The binder covered a largely helical surface of a DUF4174 domain-containing protein from Vibrio, where leucine and methionine side chains lay among acidic and basic residues, with loops at the margins.

Target sequence: MSRILLLLLCLLPLKGHSFPNSGYAWSHRSIIYFSPQRDEYVERFLLEALMNECDLKKRDIVTLVITEDGDSEPPWVKEHFDLGVLFNLFQIHSQQHTAVLIDKDGQEKLRWGKKTNWQTLKQVIDNTDLGKQEKKRRKDPCSI

The binder was an antibody Fv, and its starting sequence was: VH: EVQLVESGGGLVQPGGSLRLSCAASGFTFSDSFLSWVRQAPGKGLEWVSLITDRSRPYYADSVKGRFIISRDNSKNTLYLQMNSLRAEDTAVYYCARLTSNAIKDVWGQGTTVTVSS VL: DIQLTQSPSFLSASVGDRVTITCRASQGEPNYLAWYQQKPGKAPKLLIYGASNLASGVPSRFSGSGSGTEFKLTISSLQPEDFATYYCQQLSDGLRFTFGQGTRLEIK

Predicted complex (target, then binder):
Amino acid sequence: MSRILLLLLCLLPLKGHSFPNSGYAWSHRSIIYFSPQRDEYVERFLLEALMNECDLKKRDIVTLVITEDGDSEPPWVKEHFDLGVLFNLFQIHSQQHTAVLIDKDGQEKLRWGKKTNWQTLKQVIDNTDLGKQEKKRRKDPCSI
Amino acid sequence: EVQLVESGGGLVQPGGSLRLSCAASGFTFSDSFLSWVRQAPGKGLEWVSLITDRSRPYYADSVKGRFIISRDNSKNTLYLQMNSLRAEDTAVYYCARLTSNAIKDVWGQGTTVTVSS
Amino acid sequence: DIQLTQSPSFLSASVGDRVTITCRASQGEPNYLAWYQQKPGKAPKLLIYGASNLASGVPSRFSGSGSGTEFKLTISSLQPEDFATYYCQQLSDGLRFTFGQGTRLEIK
């Protein structure tokens, strides 16, 4: 089974996602932050996501935290998914912090460790064909 | 209008306790990260504590084990319980909200704590 | 821990002058550097966030620049109301905010 189909199955039941007419694509991008437990690095990631909220929203990015000890943020993720399956699907090493960026096409575009480089993440997205199109149509809402 | 209003400051003896409150209005309190920052007389700003939207606390080393940050989302109020107070805790205490742009853009006017025998 | 050192600690300048205040970090974590202005008896006010972004309602004579371990706040044409103490701030590891020691700016 392709990673695209597995990611679709893992994310579909959650909040009424829709697919664009221009081929098979998600309505959003995902950052999934995998951790051994909810620790200071998870809290730093969540704080930084808040700090970058406007840029994430402009790019339709949702953030998920998933822990090896069975926790998630938001909580509905652990209620609807087997978190161990997600660790295996993304080949996440035990006792390490690993984050992945999944684009609207269901493909992993970036993978990193404890510390997130938000500028690099934005550049990776904005340099895709879809990201370039979205940037041309985007208002700048970060100042409101 | 977004506002933070501190209260509960006063004069207290070394070793004493004091509880500061910060009443919030004009924003979704339960989704916010909140912080205490203090300023000793004639000195610069010093970060004291942070509490996340899920009530996980963080502290500066100078106050760890003596201060307890907490929040009551039903009352839109941030608290700082200060125990075992020392003279070096004398300061104006500000509460502040972290914005989506990662910065303390809303500050209260401060409440003064004086620790003196 | 990341320490922030501001220079100069004290500055006196005339109305209309170009003023630059430097903030140097002991280690490079550049993405959350902010600048605050504090007038006597008042709470601090945000000027610059993300090293270079002007906060809402802040006059365009204020600007921020820098990366890595060195950051600068510039006032392009000093006004009488700019008399204040200026602080840089960075978010350190472990969710700890660190402030610089401050730069007091006096208008001649």

Heavy- and light-chain residues carry the prefixes H: and L:, and target residues have none. Numbering runs sequentially along each chain. Nothing was measured in a laboratory: all structures and outcomes were computed. Each step was compared with the parent, the best design up to that point.

## Step 1: L:F97A

Weaker binding was computed for L:F97A. In the parent, this CDR-L3 phenylalanine rested against the target's helical M51. The alanine variant could not be placed reliably on the target, so its contacts were unknown. Trimming the ring to a methyl group probably removed useful hydrophobic packing. The parent was kept.

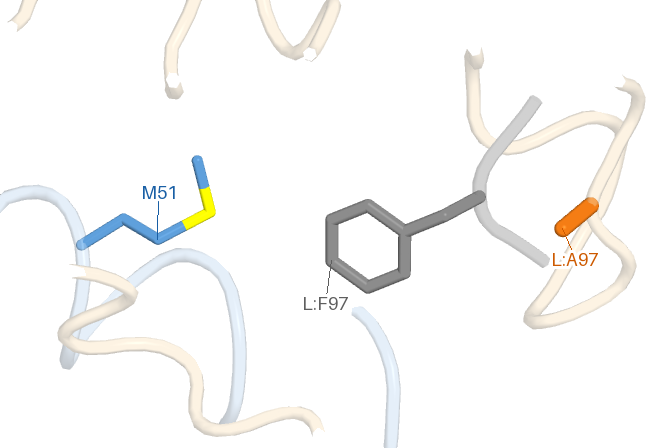
L:F97A is shown beside target M51, with the old side chain gray, the new one orange and the target residue blue. Here and below, any dashes link polar atoms that lie close in one sampled model; the text counts only contacts that most of the models share.

## Step 2: H:R54Q

Carrying H:R54Q, the binder was predicted to bind worse than the parent. The CDR-H2 arginine had formed a salt bridge with E73, on a target strand, while lying against the similarly charged R38. The variant gave no dependable pose. Neutral glutamine would ease any repulsion but forfeit the bridge, which may have mattered more. Arginine stayed.

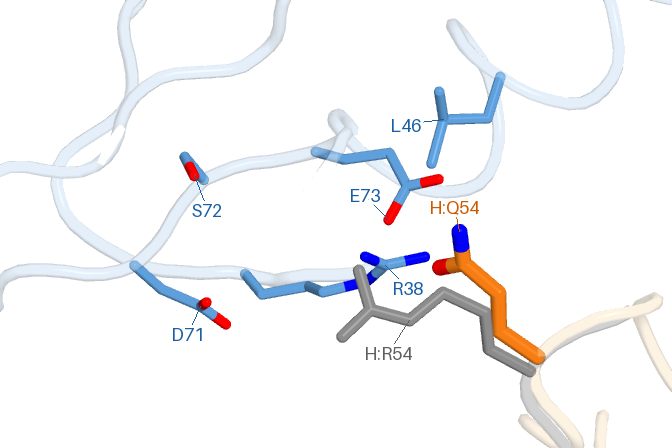
H:R54Q is overlaid on the parent's pose, with target R38, L46 and E73.

## Step 3: H:R54S and L:G94K

For H:R54S with L:G94K, the predicted outcome was a loss of affinity. Serine removed the charge that had paired with E73, while lysine replaced a CDR-L3 glycine that had only grazed E40 and R44. With the pose uncertain and the changes made together, the loss could not be apportioned. Neither was kept.

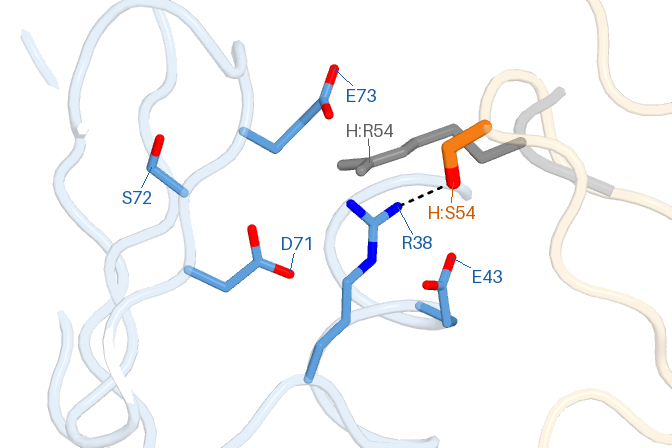
H:R54S is shown with target R38, E43 and E73.

## Step 4: H:T52S and L:Y32V

When H:T52S and L:Y32V were modelled together, the result was a large gain in binding over the parent. In CDR-H2, threonine had scarcely reached E43, whereas serine sat against it and made a hydrogen bond. In CDR-L1, valine preserved the tyrosine's packing on E48 and M51 but gave up its hydrogen bond to W118.

Elsewhere, H:Y58 gained a hydrogen bond to E43 and contact with E40, H:R56 met D39, and L:L91 left R44. The smaller side chains may have let CDR-H2 settle around E43, although neither change could be credited alone. Both were carried forward.

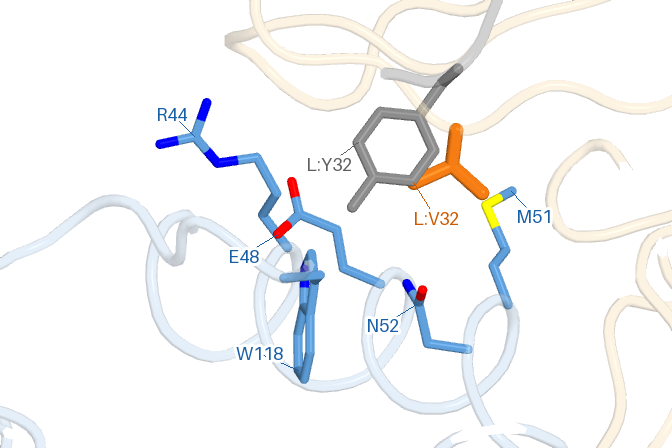
L:Y32V is shown with target E48, M51 and W118.

## Step 5: H:D53Y

The H:D53Y variant was predicted to bind far less strongly than the parent. This CDR-H2 aspartate had made a salt bridge with R38, despite lying near the acidic E43. Tyrosine hydrogen-bonded to R38 and E73 and leaned on the latter, and L:L91 regained R44. However, E43 lost its salt bridge with H:R56 and its packing with H:F33 and H:S52. The new contacts apparently could not repay two lost charge pairs and a looser fit around E43. Aspartate was retained.

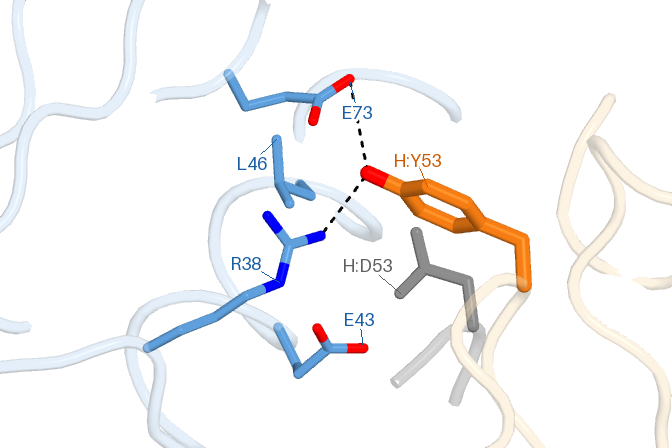
H:D53Y is shown among target R38, E43, L46 and E73.

## Step 6: H:Y58F

As far as predicted binding went, H:Y58F was strongly detrimental. The CDR-H2 tyrosine had lain against E40 and hydrogen-bonded to E43. Phenylalanine lacks only the hydroxyl, a good donor to a carboxylate, so that bond was the likely loss, though no trustworthy pose was available to confirm it. The parent stood.

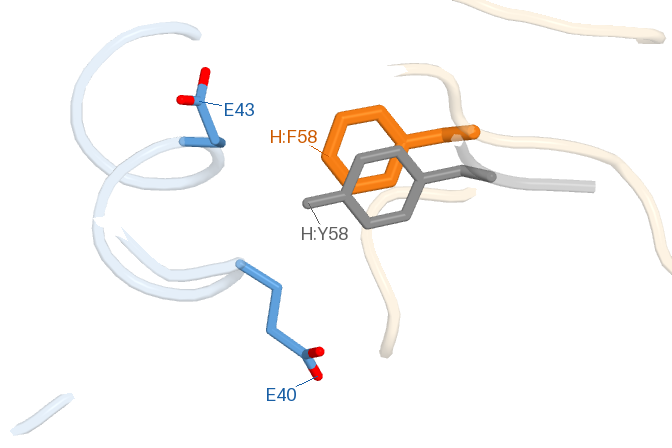
H:Y58F is shown beside target E40 and E43.

## Step 7: H:R56K and L:D93Q

Much weaker binding was computed for H:R56K with L:D93Q. The CDR-H2 arginine had hydrogen-bonded to the R38 backbone, touched D39 and formed a salt bridge with E43. The CDR-L3 aspartate had paired with both R44 and K115.

The variant's placement was unresolved. Lysine keeps the charge but lacks arginine's broad array of hydrogen-bond donors, and glutamine cannot form salt bridges, so either change could have been costly. Both were discarded.

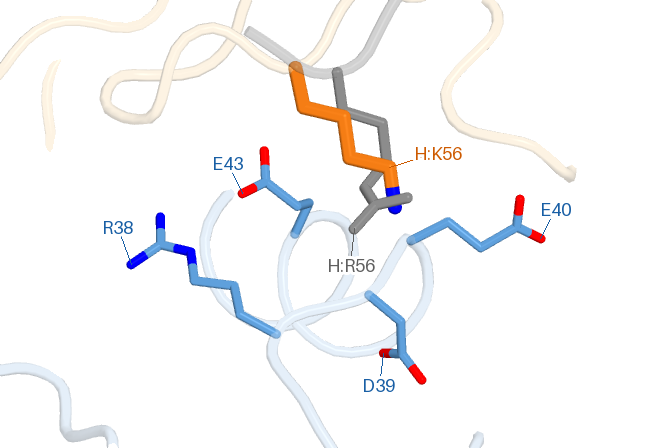
H:R56K is shown with target R38, D39, E40 and E43.

## Step 8: H:L98K

Carrying H:L98K, the binder was expected to bind better than the parent. The parent's CDR-H3 leucine only brushed L50, whereas lysine packed against L47, and H:R56 lost contact with D39. No salt bridge to the lysine appeared, so the benefit may have come from its long, flexible hydrocarbon stem reaching the hydrophobic patch. The change was carried forward.

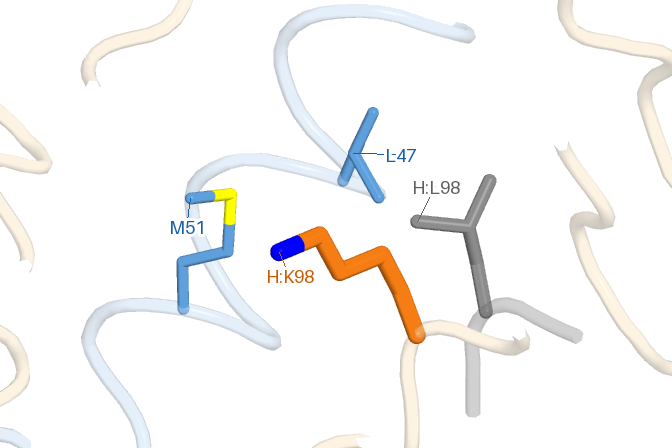
H:L98K is shown beside target L47 and M51.

## Step 9: L:S92E

For L:S92E, the prediction was essentially unchanged affinity. Serine and glutamate at this CDR-L3 position both made only glancing contact with R44. The added negative charge formed no salt bridge, a reminder that opposite charges need suitable geometry as well as proximity. Serine remained.

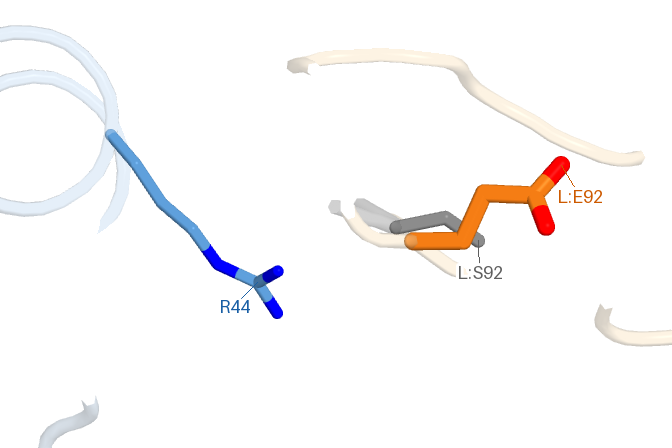
L:S92E is shown near target R44.

## Step 10: H:A102S

Modelled binding of the H:A102S variant was about level with the parent's. The CDR-H3 alanine had skimmed E53, and serine skimmed L50 instead. H:R56 recovered its contact with D39, and H:D53 no longer sat near the like charge of E73. The position seemed too lightly engaged for an added hydroxyl to matter, and alanine was kept.

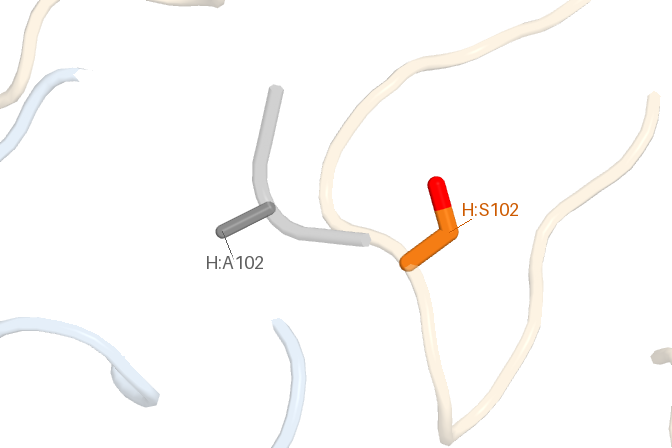
H:A102S is shown with the parent overlaid on the new pose and no target residue near enough to draw.

## Step 11: L:G94K

With L:G94K alone, the binder was predicted to bind less strongly than the parent. Glycine had lightly touched E40, but lysine found no stable partner despite its complementary charge. The neighbouring L:L95 lost E40 and gained L47, suggesting that a side chain here shifted CDR-L3. The change was dropped.

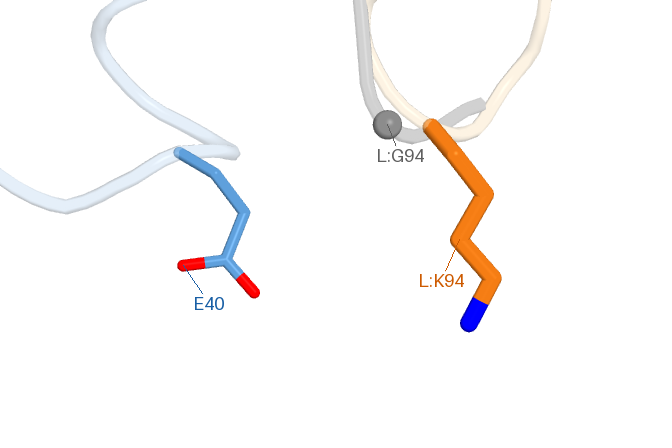
L:G94K is shown near target E40.

## Step 12: L:G94Y

For computed binding, L:G94Y was detrimental. Tyrosine traded glycine's faint contact with E40 for an equally faint one with R44, and H:D53 was no longer close to E73. Once again L:L95 exchanged E40 for L47. That two dissimilar side chains produced the same shift suggested that the loop depended on glycine's small size or backbone freedom. Glycine stayed.

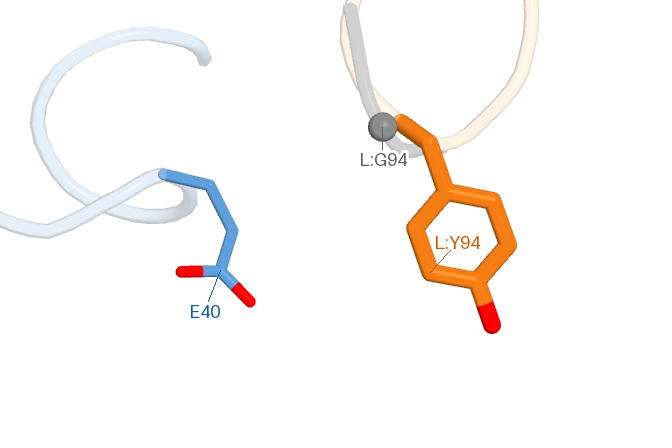
L:G94Y is shown near target E40.

## Step 13: L:N53S

Tighter binding was computed for L:N53S. The CDR-L2 asparagine had rested on C54, while serine hydrogen-bonded to the adjacent D55. Hydrophobic packing also grew, with H:F33 reaching L50 and L:L95 reaching L47. The short hydroxyl side chain plausibly suited the aspartate and allowed a closer fit along the helical surface. This variant became the parent.

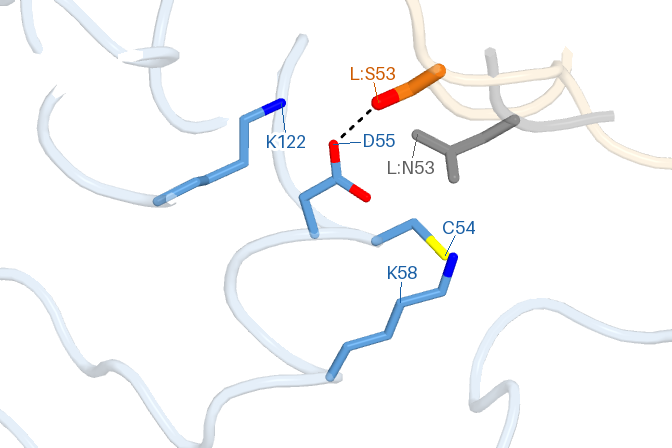
L:N53S is shown with target C54, D55, K58 and K122.

## Step 14: H:F33I and H:R54D

Carrying H:F33I and H:R54D, the binder was predicted to bind far worse than the parent. The CDR-H1 phenylalanine had spanned E43, L46, L47 and L50. The variant adopted a different pose, in which isoleucine met R44, L47 and M51. Aspartate held no lasting contact where arginine had engaged R38 and E73. Loss of the broad ring, charge reversal near E73, or both could have displaced the binder. Neither change was kept.

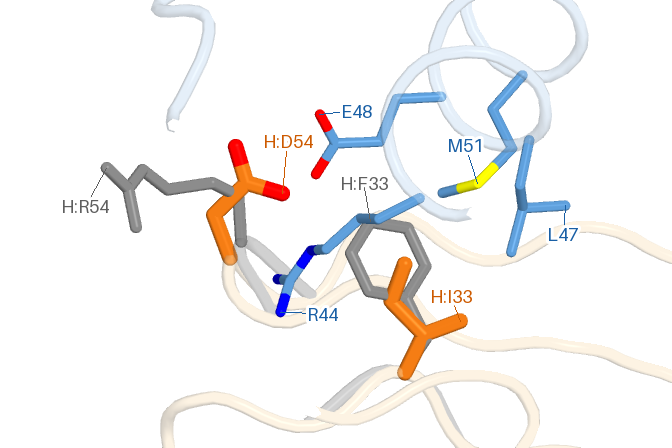
H:F33I and H:R54D are shown with the parent overlaid on the new pose, beside target R44, L47, E48 and M51.

## The best design and what the predictions favored

The best design combined H:T52S, H:L98K, L:Y32V and L:N53S. Its interface was confidently modelled, and its predicted binding was far better than that of the starting design.

Final sequence: VH: EVQLVESGGGLVQPGGSLRLSCAASGFTFSDSFLSWVRQAPGKGLEWVSLISDRSRPYYADSVKGRFIISRDNSKNTLYLQMNSLRAEDTAVYYCARKTSNAIKDVWGQGTTVTVSS VL: DIQLTQSPSFLSASVGDRVTITCRASQGEPNVLAWYQQKPGKAPKLLIYGASSLASGVPSRFSGSGSGTEFKLTISSLQPEDFATYYCQQLSDGLRFTFGQGTRLEIK

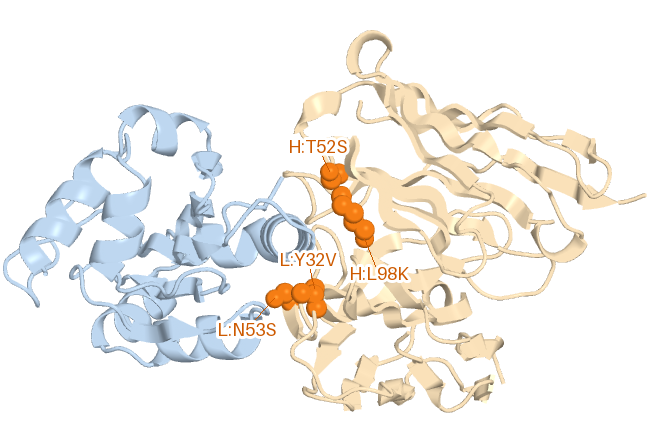
The final complex is shown with the target pale blue, the binder pale orange and the side chains that differ from the start as orange spheres.

The predictions favored a hydrophobic centre bordered by well-matched polar groups. H:F33, L:V32, L:L91, L:L95, L:F97 and H:K98 covered the target's patch of L46, L47, L50 and M51. The preferred designs kept aromatic rings at H:33 and L:97, although only the latter was tested alone, and lysine outranked leucine at H:98.

Around target R38, E43 and E73, the favored CDR-H2 offered hydroxyls at H:S52 and H:Y58, an acid at H:D53, and arginines at H:R54 and H:R56. On the light chain, L:D93 paired with R44 and K115, L:E29 also paired with K115, L:S53 bonded to D55, and the L:G94 backbone bonded to E40. The preferences at H:52, H:56, L:32 and L:93 rested only on paired changes, and L:29 was never varied. L:92 and H:102 tolerated the substitutions tried.

The predictions argued against removing the H:Y58 hydroxyl, giving up the salt bridges of CDR-H2, shrinking L:F97 to alanine, or placing a bulky side chain at L:G94.